# Fitting an antibody to a strand edge of a DUF2969 protein

How does an antibody grip a surface that is both polar and greasy? This site on a DUF2969 domain-containing protein from Weissella combines a strand whose backbone needs hydrogen-bond partners, helices bearing hydrophobic side chains, and a positively charged loop.

Target sequence: MARKNKPVAVEINELDDSISEVMINKVTLGTVDEKNSPLVVTFADGHQTTADNFDDAVASLLAEFNLHH

Starting antibody Fv: VH: QVQLVESGGGVVRPGRSLRLSCAASGFTFRAYNMNWVRQAPGKGLEWVAYINYDGSRKYYRDSVKGRFTISRDDSKNTLYLQMNSLRTEDTAVYYCARMELVWDLGKLKSVGLEVWGLGTTVTVSS VL: DIVMTQSPLSLSVTPGEPASISCRSSQSLVDSDGDNLLDWYLQKPGHSPQLLIYLGEYRLSGVPDRFSGSGSGTEYTLKISRVEAEDVGVYYCMQRRQFPYTFGQGTKLEIK

Predicted starting complex, target first:
């Protein structure tokens, strides 16, 4: 029986007017701060990077999740 | 709590206009693709319109193209449906709906209509 | 447009017995990733619709495991292993393979 990868629920919740929390299966991956440009991405371990837009910011958080899967 | 609340429905004569609003709360509205779905009295569900998260893509059912405009104002966490040239066949309860996000096969995807409002009623009659 | 055809349109079930609802599409709903772009909804009397199953087979969190979805391509089935009184309402399939998104006609589930 082939075991296929099950889709994993992603929630993007507003923590503050400019800050979103990105979660997978109710576990926080990190945050995206849109207060400034470029956007500031903060990972669960506290390290940060920047992104040019919201899609890239979320992709950075999800890519980190995949690397540590 | 994640919530959608529609407003702006009413009773109008054919040819008139209405603007529906959908107030979103409890989630990052600007991250989600949104839809309008309607239901005529005693009838099934009918998809009306879609807008993606950044507003760059809009799609409509054929029967409303040129008359209805979907839009979003992310600063107000509000989805809109401008309905012009209303017809009796537009009579329905109108729902706004937020698409679910999943991480699937290395991609972020929108899937089903997970969150629904309670609906707002539009009646178009002579 | 992709036409979605549900059968049966009405179903009367004794509590505790299984129910099966089918949905057929006029075109394949499989995307380039191999996903079935078909979702199932329940509208209980007097309520807004609620999502049950997405991508043909995955239960939304909080949906009882007596609900299951299967199928691929143009034929899809929603099964309820043991119908309960709270399952009463109208069930819809909806395709998202292409715009416009289209629903089936609905299947009304009643208790005998």
């Amino acid at each position: 029986m082939a075991r296929k990868n099950k889709p994993v629920a992603v929630e993007i919740n507003e923590l503050d007017d400019s800050i979103s929390e990105v979660m997978i299966n109710k576990v926080t991956l990190g945050t995206v701060d849109e207060k400034n440009s470029p956007l500031v991405v903060t990972f669960a371990d506290g390290h940060q990077t920047t992104a040019d837009n919201f899609d890239d910011a979320v992709a950075s958080l999800l890519a980190e999740f995949n690397l540590h899967h | 709590q994640v919530q959608l609340v529609e407003s702006g429905g009413g009773v109008v004569r054919p040819g008139r206009s209405l603007r529906l609003s959908c107030a979103a709360s409890g989630f990052t509205f600007r991250a989600y693709n949104m839809n309008w779905v309607r239901q005529a009295p005693g009838k099934g569900l009918e998809w009306v319109a879609y807008i993606n998260y950044d507003g760059s893509r809009k799609y409509y059912r054929d029967s409303v193209k040129g008359r209805f405009t979907i839009s979003r104002d992310d600063s107000k966490n509000t989805l809109y449906l401008q309905m012009n040239s209303l017809r009796t066949e537009d009579t329905a309860v109108y729902y706004c709906a937020r698409m679910e996000l999943v991480w699937d096969l290395g991609k972020l995807k929108s899937v089903g209509l997970e969150v629904w409002g309670l609906g707002t009623t539009v009646t178009v009659s002579s | 447009d992709i036409v979605m055809t549900q059968s049966p349109l009405s179903l009367s079930v004794t509590p505790g017995e299984p129910a099966s609802i089918s949905c057929r599409s006029s075109q394949s709903l499989v995307d380039s990733d191999g996903d079935n772009l078909l979702d199932w909804y329940l509208q209980k009397p007097g309520h807004s619709p609620q999502l049950l199953i997405y991508l043909g087979e995955y239960r939304l969190s909080g949906v009882p495991d007596r609900f299951s979805g299967s199928g691929s391509g143009t034929e899809y089935t929603l099964k309820i292993s043991r119908v309960e009184a709270e399952d009463v309402g109208v069930y819809y399939c909806m395709q998202r393979r292409q715009f416009p998104y289209t629903f089936g006609q609905g299947t009304k589930l009643e208790i005998k």

All structures and outcomes here are computed predictions, and none has been tested by experiment. Numbering is sequential along each chain. Antibody residues are labelled heavy or light, and all others belong to the target.

## 1. Heavy Arg30→Ile / light Glu57→Met / light Tyr58→Phe

Heavy Arg30 in CDR-H1 forms a salt bridge with target Glu34. In CDR-L2, light Tyr58 rests against target Lys6 and Pro7, while light Glu57 has no steady partner. What do three less polar side chains do?

Result: The variant scores below the start, which remains the working design. It cannot be placed reliably on the target, so contacts offer no explanation.

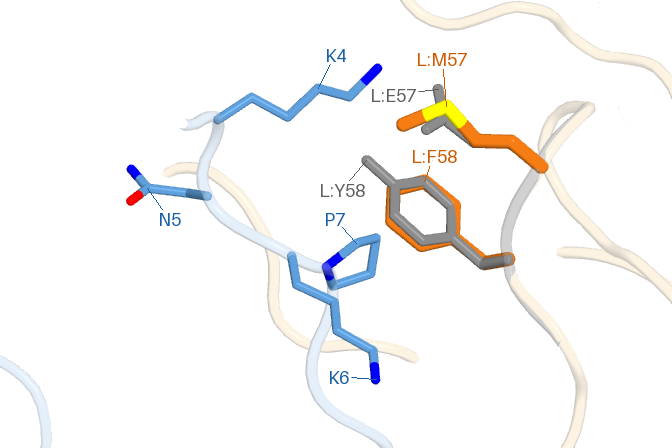
Light Tyr58→Phe / light Glu57→Met, overlaid on the earlier pose near target Lys6 and Pro7, with old side chains gray, new ones orange and target residues blue. The close-ups each come from a single predicted structure, whose polar contacts are dashed; a bond that most other predictions lack is treated as absent in the text.

## 2. Heavy Gly26→Lys

Heavy Gly26 in CDR-H1 only grazes target Asn13. How does a long, positive side chain fare here?

Result: This variant is predicted to bind better and becomes the working design. The lysine merely brushes Asn13 and Glu14, and heavy Tyr32 loses its packing against Ile12. Attraction to Glu14 may contribute, but the contacts do not clearly explain the gain.

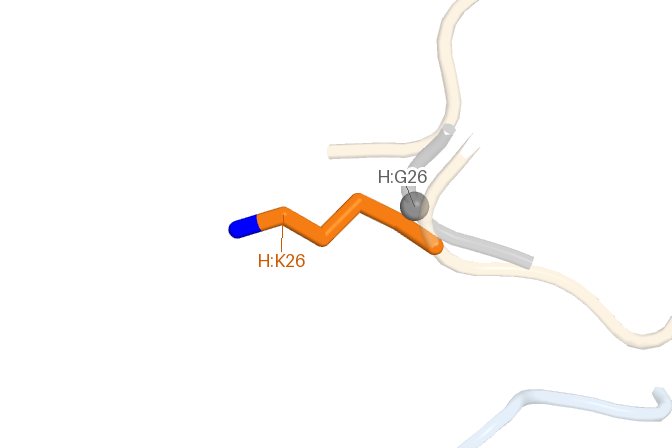
Heavy Gly26→Lys, with no target residue near enough to draw.

## 3. Heavy Trp103→Met

Heavy Trp103 in CDR-H3 shares a backbone hydrogen bond with target Val8 and contacts Val8, Ile24, Leu62, Phe65 and Asn66. What happens with a slimmer, flexible methionine?

Result: Predicted binding is about the same, and tryptophan stays. Methionine keeps the backbone bond and the Leu62 contact, while heavy Leu101 gains packing against Val10. The large ring appears dispensable.

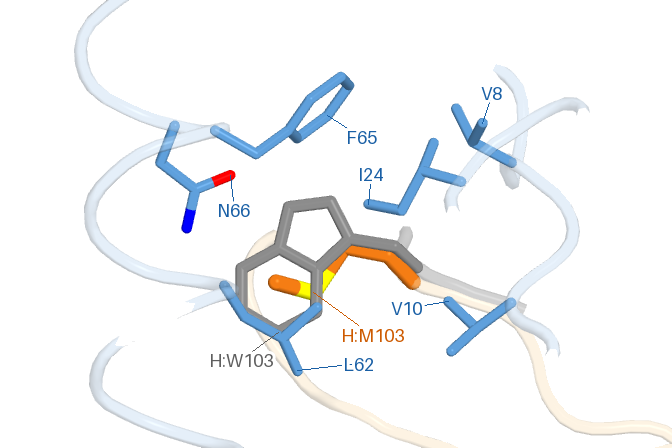
Heavy Trp103→Met among target Val8, Ile24, Leu62 and Phe65.

## 4. Heavy Thr28→Leu / heavy Arg30→Trp / heavy Gly106→Asn

Heavy Thr28 in CDR-H1 hydrogen-bonds to target Ser20 and the Ile12 backbone, nestling against both residues and Phe54. Heavy Arg30 meets Glu34 and Phe54, and heavy Gly106 in CDR-H3 skims Asn66. How does the site respond to added bulk?

Result: The variant scores far below the working design and is dropped, with no dependable pose. Leucine lacks threonine's hydroxyl, a plausible cause, though any of the mutations could be responsible.

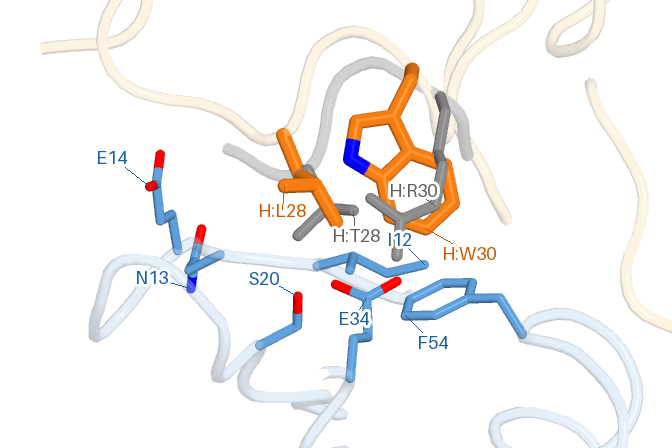
Heavy Thr28→Leu / heavy Arg30→Trp near target Ile12, Ser20, Glu34 and Phe54.

## 5. Light Tyr54→Asn

Light Tyr54, a framework residue, leans on target Pro7. Does that contact matter?

Result: The two designs score about level, so tyrosine remains. Asparagine finds no steady partner, and heavy Trp103 loses its packing against Val8, suggesting that neither contact contributes much.

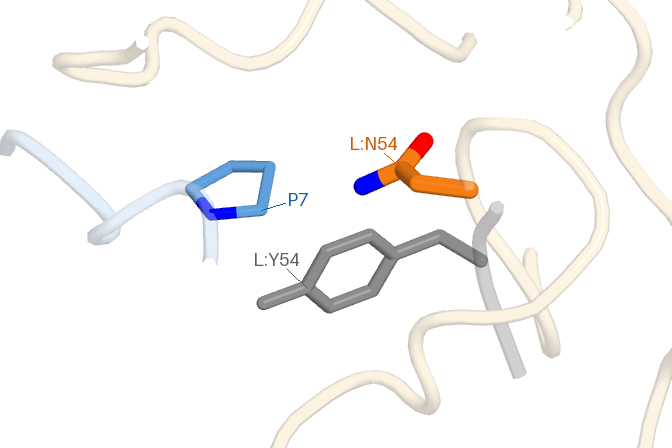
Light Tyr54→Asn beside target Pro7.

## 6. Light Asp35→Leu

Light Asp35 in CDR-L1 makes no lasting target contact. What comes of trading its charge for hydrocarbon?

Result: The variant is expected to be a stronger binder and is carried forward. Leucine lies against target Arg3, light Asp33 gains a backbone hydrogen bond to Arg3, and light Leu55 replaces light Tyr54 against Pro7. Heavy Trp103 loses its Val8 packing. Arginine has a hydrocarbon stem beneath its charged tip, which probably suits leucine.

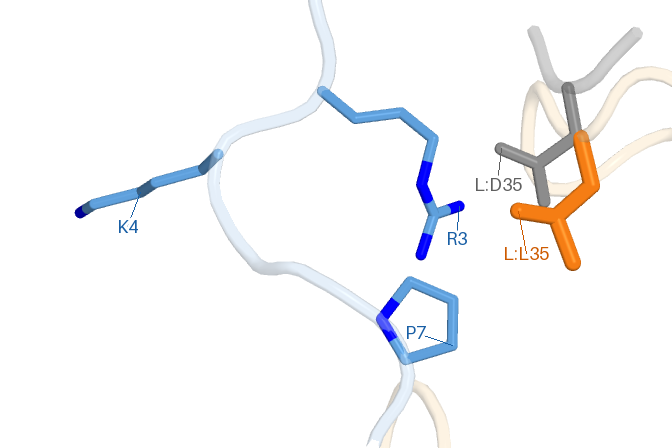
Light Asp35→Leu near target Arg3, Lys4 and Pro7.

## 7. Heavy Thr28→Val / heavy Asp104→Glu / heavy Leu108→Ala

Heavy Thr28 bonds to the target strand and Ser20. In CDR-H3, heavy Asp104 forms a salt bridge with Arg3 and touches Pro7, while heavy Leu108 covers Val10. What follows from removing a hydroxyl, lengthening an acid and trimming a leucine?

Result: Predicted binding is far worse, and the working design stands. No trustworthy pose emerges. Lost hydrogen bonds, a displaced charge or reduced packing could each contribute.

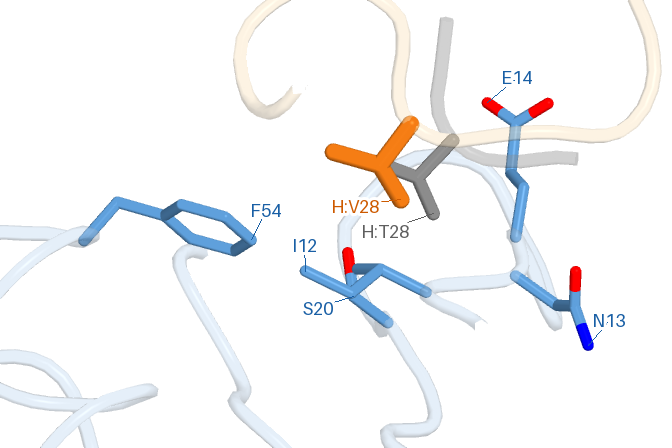
Heavy Thr28→Val near target Ile12, Asn13, Glu14 and Ser20.

## 8. Heavy Arg30→Leu

Heavy Arg30 pairs with target Glu34 and lies against Phe54. How much does its charge count?

Result: The variant scores about the same and is set aside. Leucine keeps the Phe54 contact without the salt bridge, so the charge seems optional.

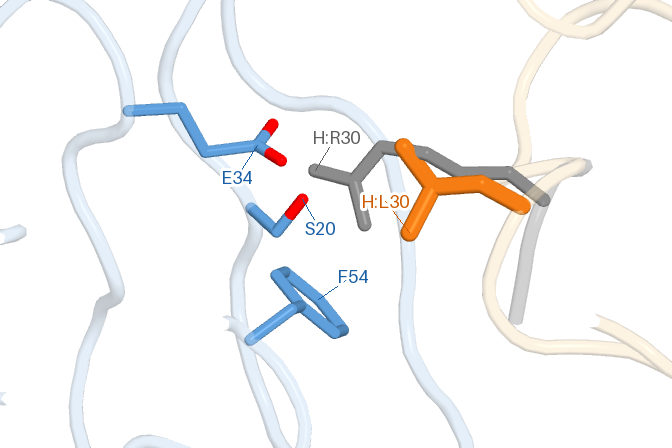
Heavy Arg30→Leu near target Ser20, Glu34 and Phe54.

## 9. Light Leu35→Ser

Light Leu35 sits against target Arg3. What does a small, polar serine do there?

Result: A weaker binder is expected, so leucine stays. Serine hardly reaches Arg3, and the light Asp33 bond and light Leu55 contact disappear. Heavy Leu105 and light Tyr58 pick up Arg3, apparently without compensating. Nonpolar bulk here probably helps seat the target loop.

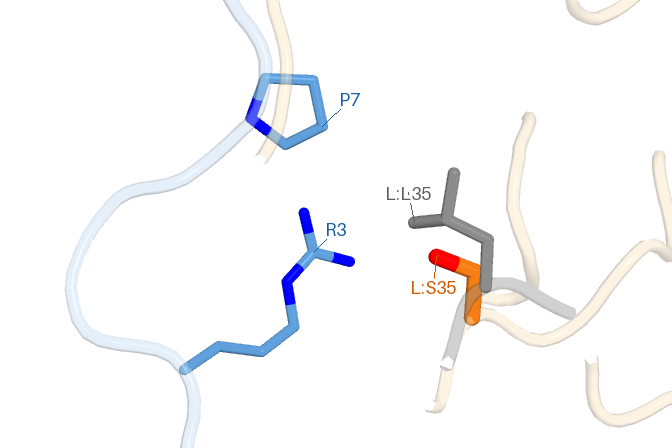
Light Leu35→Ser near target Arg3 and Pro7.

## 10. Heavy Tyr32→Val

Heavy Tyr32 in CDR-H1 hydrogen-bonds to the backbone of target Ile12. How does a compact hydrophobic residue compare?

Result: Valine scores below tyrosine and is not kept. It makes no steady target contact, so the lost hydrogen bond is the likely cost.

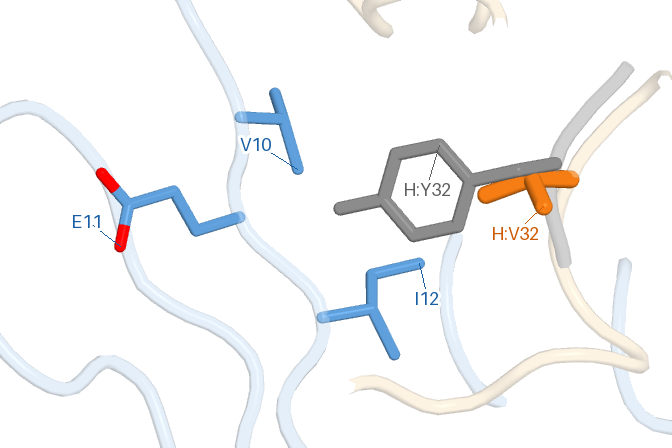
Heavy Tyr32→Val beside target Val10, Glu11 and Ile12.

## 11. Heavy Tyr32→Ile

The same tyrosine, bonded to target Ile12, now gives way to isoleucine. Does one more carbon than valine change the answer?

Result: This variant is also predicted to bind worse than the working design, and tyrosine stays. Isoleucine likewise finds no partner, suggesting that the position needs both reach and a polar tip.

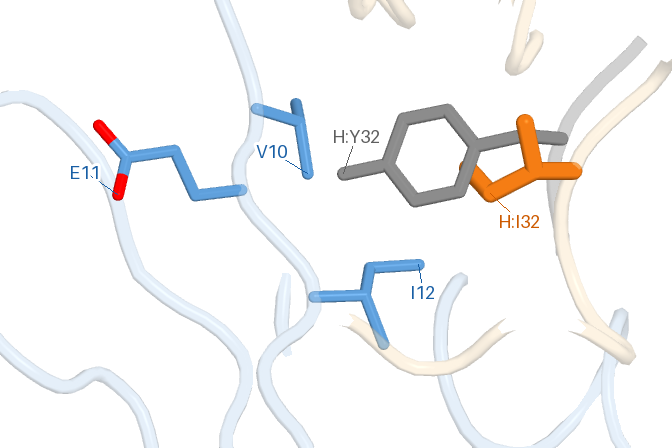
Heavy Tyr32→Ile beside target Val10, Glu11 and Ile12.

## 12. Heavy Glu114→Asp / light Gly34→Gln / light Leu37→Asp

Heavy Glu114 in CDR-H3 sits near the like charge of target Glu11. In CDR-L1, light Gly34 grazes Arg3 and light Leu37 has no steady contact. What do these mutations do together?

Result: The variant scores above the working design and replaces it. Light Gln34 settles against Arg3, light Leu35 adds Pro7, and neither new aspartate holds a target contact. Less repulsion from Glu11 and fuller coverage of the loop may both help, but their shares cannot be separated.

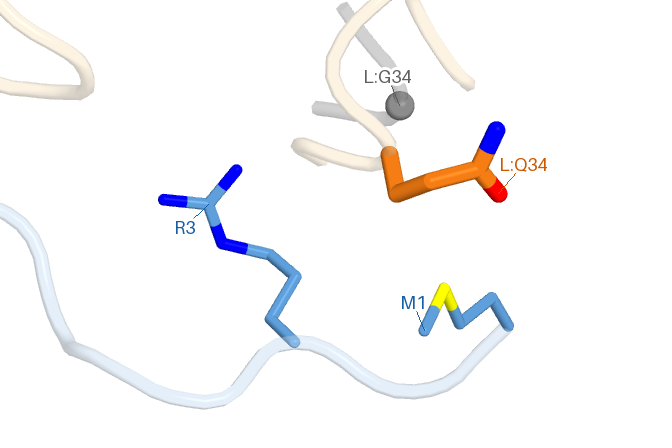
Light Gly34→Gln near target Met1 and Arg3.

## 13. Heavy Tyr32→Arg / heavy Trp103→Thr / heavy Leu108→Gln

Heavy Tyr32 bonds to target Ile12, heavy Trp103 spans Val8, Ile24 and the helix, and heavy Leu108 contacts Val10 and Leu62. How do more polar replacements fare?

Result: They are predicted to bind worse and are discarded. Heavy Arg32 bonds to the Val10 backbone instead. Heavy Thr103 keeps Val8 and Leu62 and adds Val10, but loses Ile24, Phe65 and Asn66. Heavy Gln108 bonds to the Asp55 backbone and trades Val10 for Val58. The new polar contacts may not repay the cost of shedding water.

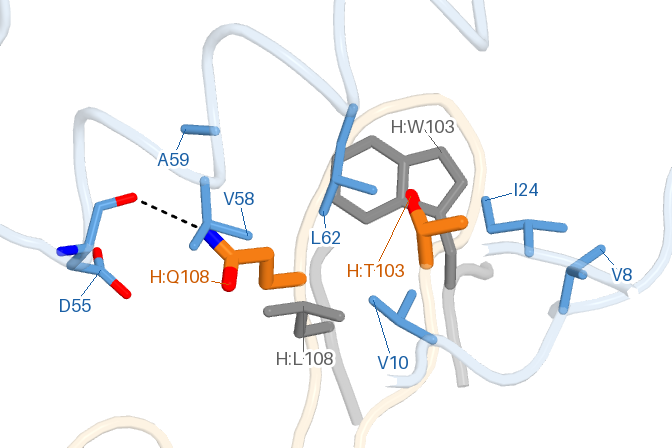
Heavy Trp103→Thr / heavy Leu108→Gln among target Val8, Val10, Asp55 and Leu62.

## 14. Heavy Arg30→Gln

Heavy Arg30 still meets target Glu34 and Phe54. What changes with a neutral amide?

Result: Predicted binding is essentially unchanged, and arginine stays. Glutamine hydrogen-bonds to Glu34 and still touches Phe54, again implying that the salt bridge is optional.

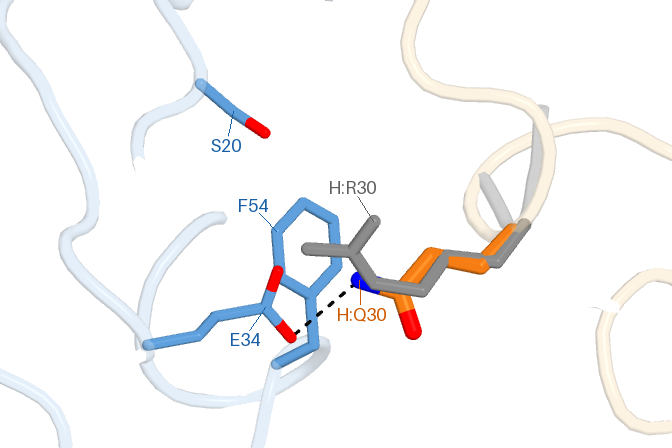
Heavy Arg30→Gln near target Ser20, Glu34 and Phe54.

## 15. Heavy Arg30→Lys / heavy Trp103→Leu / light Tyr58→Ile

Heavy Arg30 pairs with target Glu34, heavy Trp103 bridges strand and helix with a hydrogen bond to Asn66, and light Tyr58 touches Lys6 and Pro7. What happens when all three shrink?

Result: This variant is expected to be a stronger binder and becomes the working design. Heavy Lys30 keeps the salt bridge and Phe54, heavy Leu103 keeps the backbone bond and contacts Val8, Leu62 and Phe65, and light Ile58 retains only Pro7. The contacts do not explain the gain, and no single mutation can be credited.

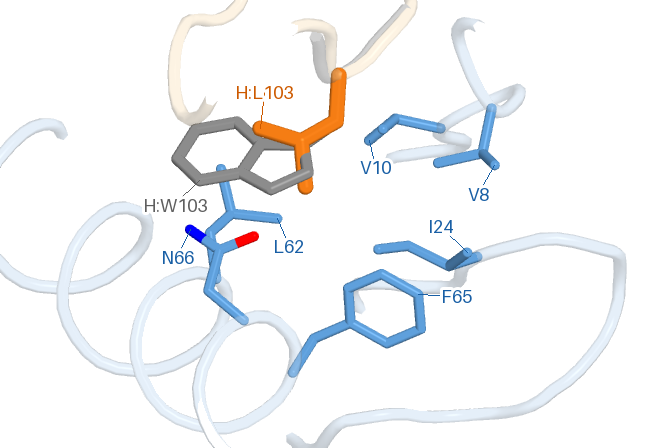
Heavy Trp103→Leu among target Val8, Leu62, Phe65 and Asn66.

## 16. Heavy Ala31→Pro / light Leu35→Ser / light Ile58→Tyr

Heavy Ala31 in CDR-H1 touches target Ile12, light Leu35 covers Arg3 and Pro7, and light Ile58 meets Pro7. How do a rigid proline and two hydroxyl-bearing residues combine?

Result: The variant scores far below the working design and is dropped. Proline keeps Ile12, but heavy Thr28 and heavy Lys30 lose Phe54. Serine scarcely meets Arg3, although tyrosine bonds to it and contacts Lys6 and Pro7. Serine scores lower on its own too, so it probably contributes, and proline may disturb CDR-H1.

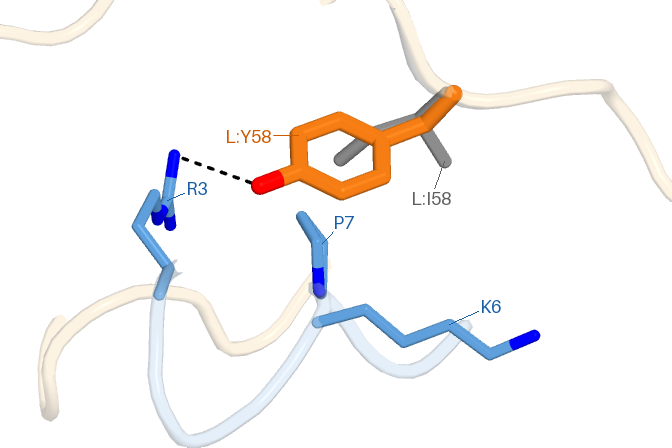
Light Ile58→Tyr near target Arg3, Lys6 and Pro7, with the old binder overlaid on the new pose.

## 17. Heavy Phe27→Pro

Heavy Phe27 in CDR-H1 makes only glancing contact with target Ile12, Asn13 and Glu14. What does proline do here?

Result: A far weaker binder is predicted, and phenylalanine stays. Proline and heavy Lys30 contact Glu14, and heavy Tyr53 engages Asp55. However, heavy Thr28 loses its backbone bond and packing with Ile12 and its bond to Ser20. Proline likely reshapes the loop and pulls its neighbour out of register.

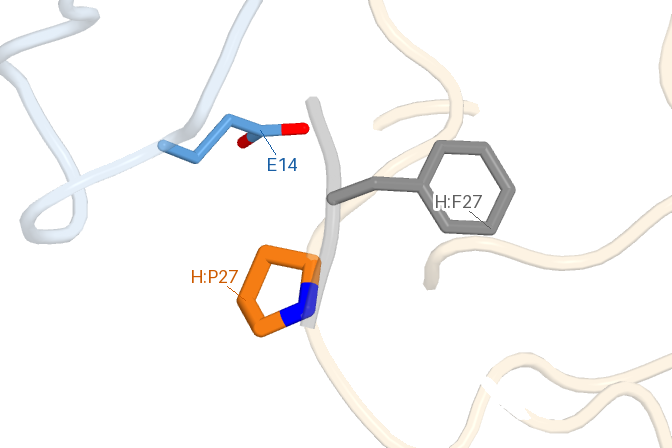
Heavy Phe27→Pro near target Glu14, with the old binder overlaid on the new pose.

## What does this target want?

The best design overall is variant 15, which scores far above the start and has a confidently predicted interface. It carries heavy Gly26→Lys / Arg30→Lys / Trp103→Leu / Glu114→Asp and light Gly34→Gln / Asp35→Leu / Leu37→Asp / Tyr58→Ile.

Final sequence: VH: QVQLVESGGGVVRPGRSLRLSCAASKFTFKAYNMNWVRQAPGKGLEWVAYINYDGSRKYYRDSVKGRFTISRDDSKNTLYLQMNSLRTEDTAVYYCARMELVLDLGKLKSVGLDVWGLGTTVTVSS VL: DIVMTQSPLSLSVTPGEPASISCRSSQSLVDSDQLNDLDWYLQKPGHSPQLLIYLGEIRLSGVPDRFSGSGSGTEYTLKISRVEAEDVGVYYCMQRRQFPYTFGQGTKLEIK

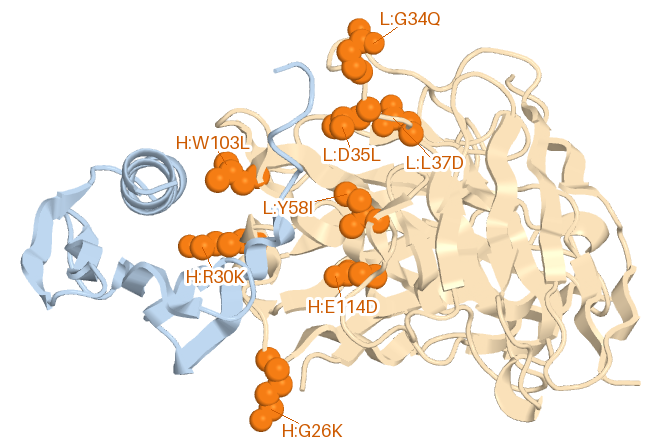
The final complex, with the target pale blue, the binder pale orange and side chains that differ from the start as orange spheres.

The predictions favor backbone pairing along the target strand: heavy Thr28 with Ile12, heavy Leu101 with Val10 and heavy Leu103 with Val8. Hydroxyl-bearing heavy Thr28 and heavy Tyr32 reinforce it.

Beside the strand, they favor hydrophobic side chains at heavy 103 and 108 against Val8, Val10 and Leu62, with no need for an aromatic ring. Heavy 30 accepts several side chains that reach Phe54. Around target Arg3 and Pro7, they favor leucine at light 35, accompanied by light Gln34 and the salt bridge from heavy Asp104.

The predictions argue against proline at heavy 27, branched aliphatic residues at heavy 32 and small polar residues at light 35. Less certainly, since these mutations come only in combinations, they also disfavor replacing heavy Thr28 or making the hydrophobic CDR-H3 contacts tiny or polar.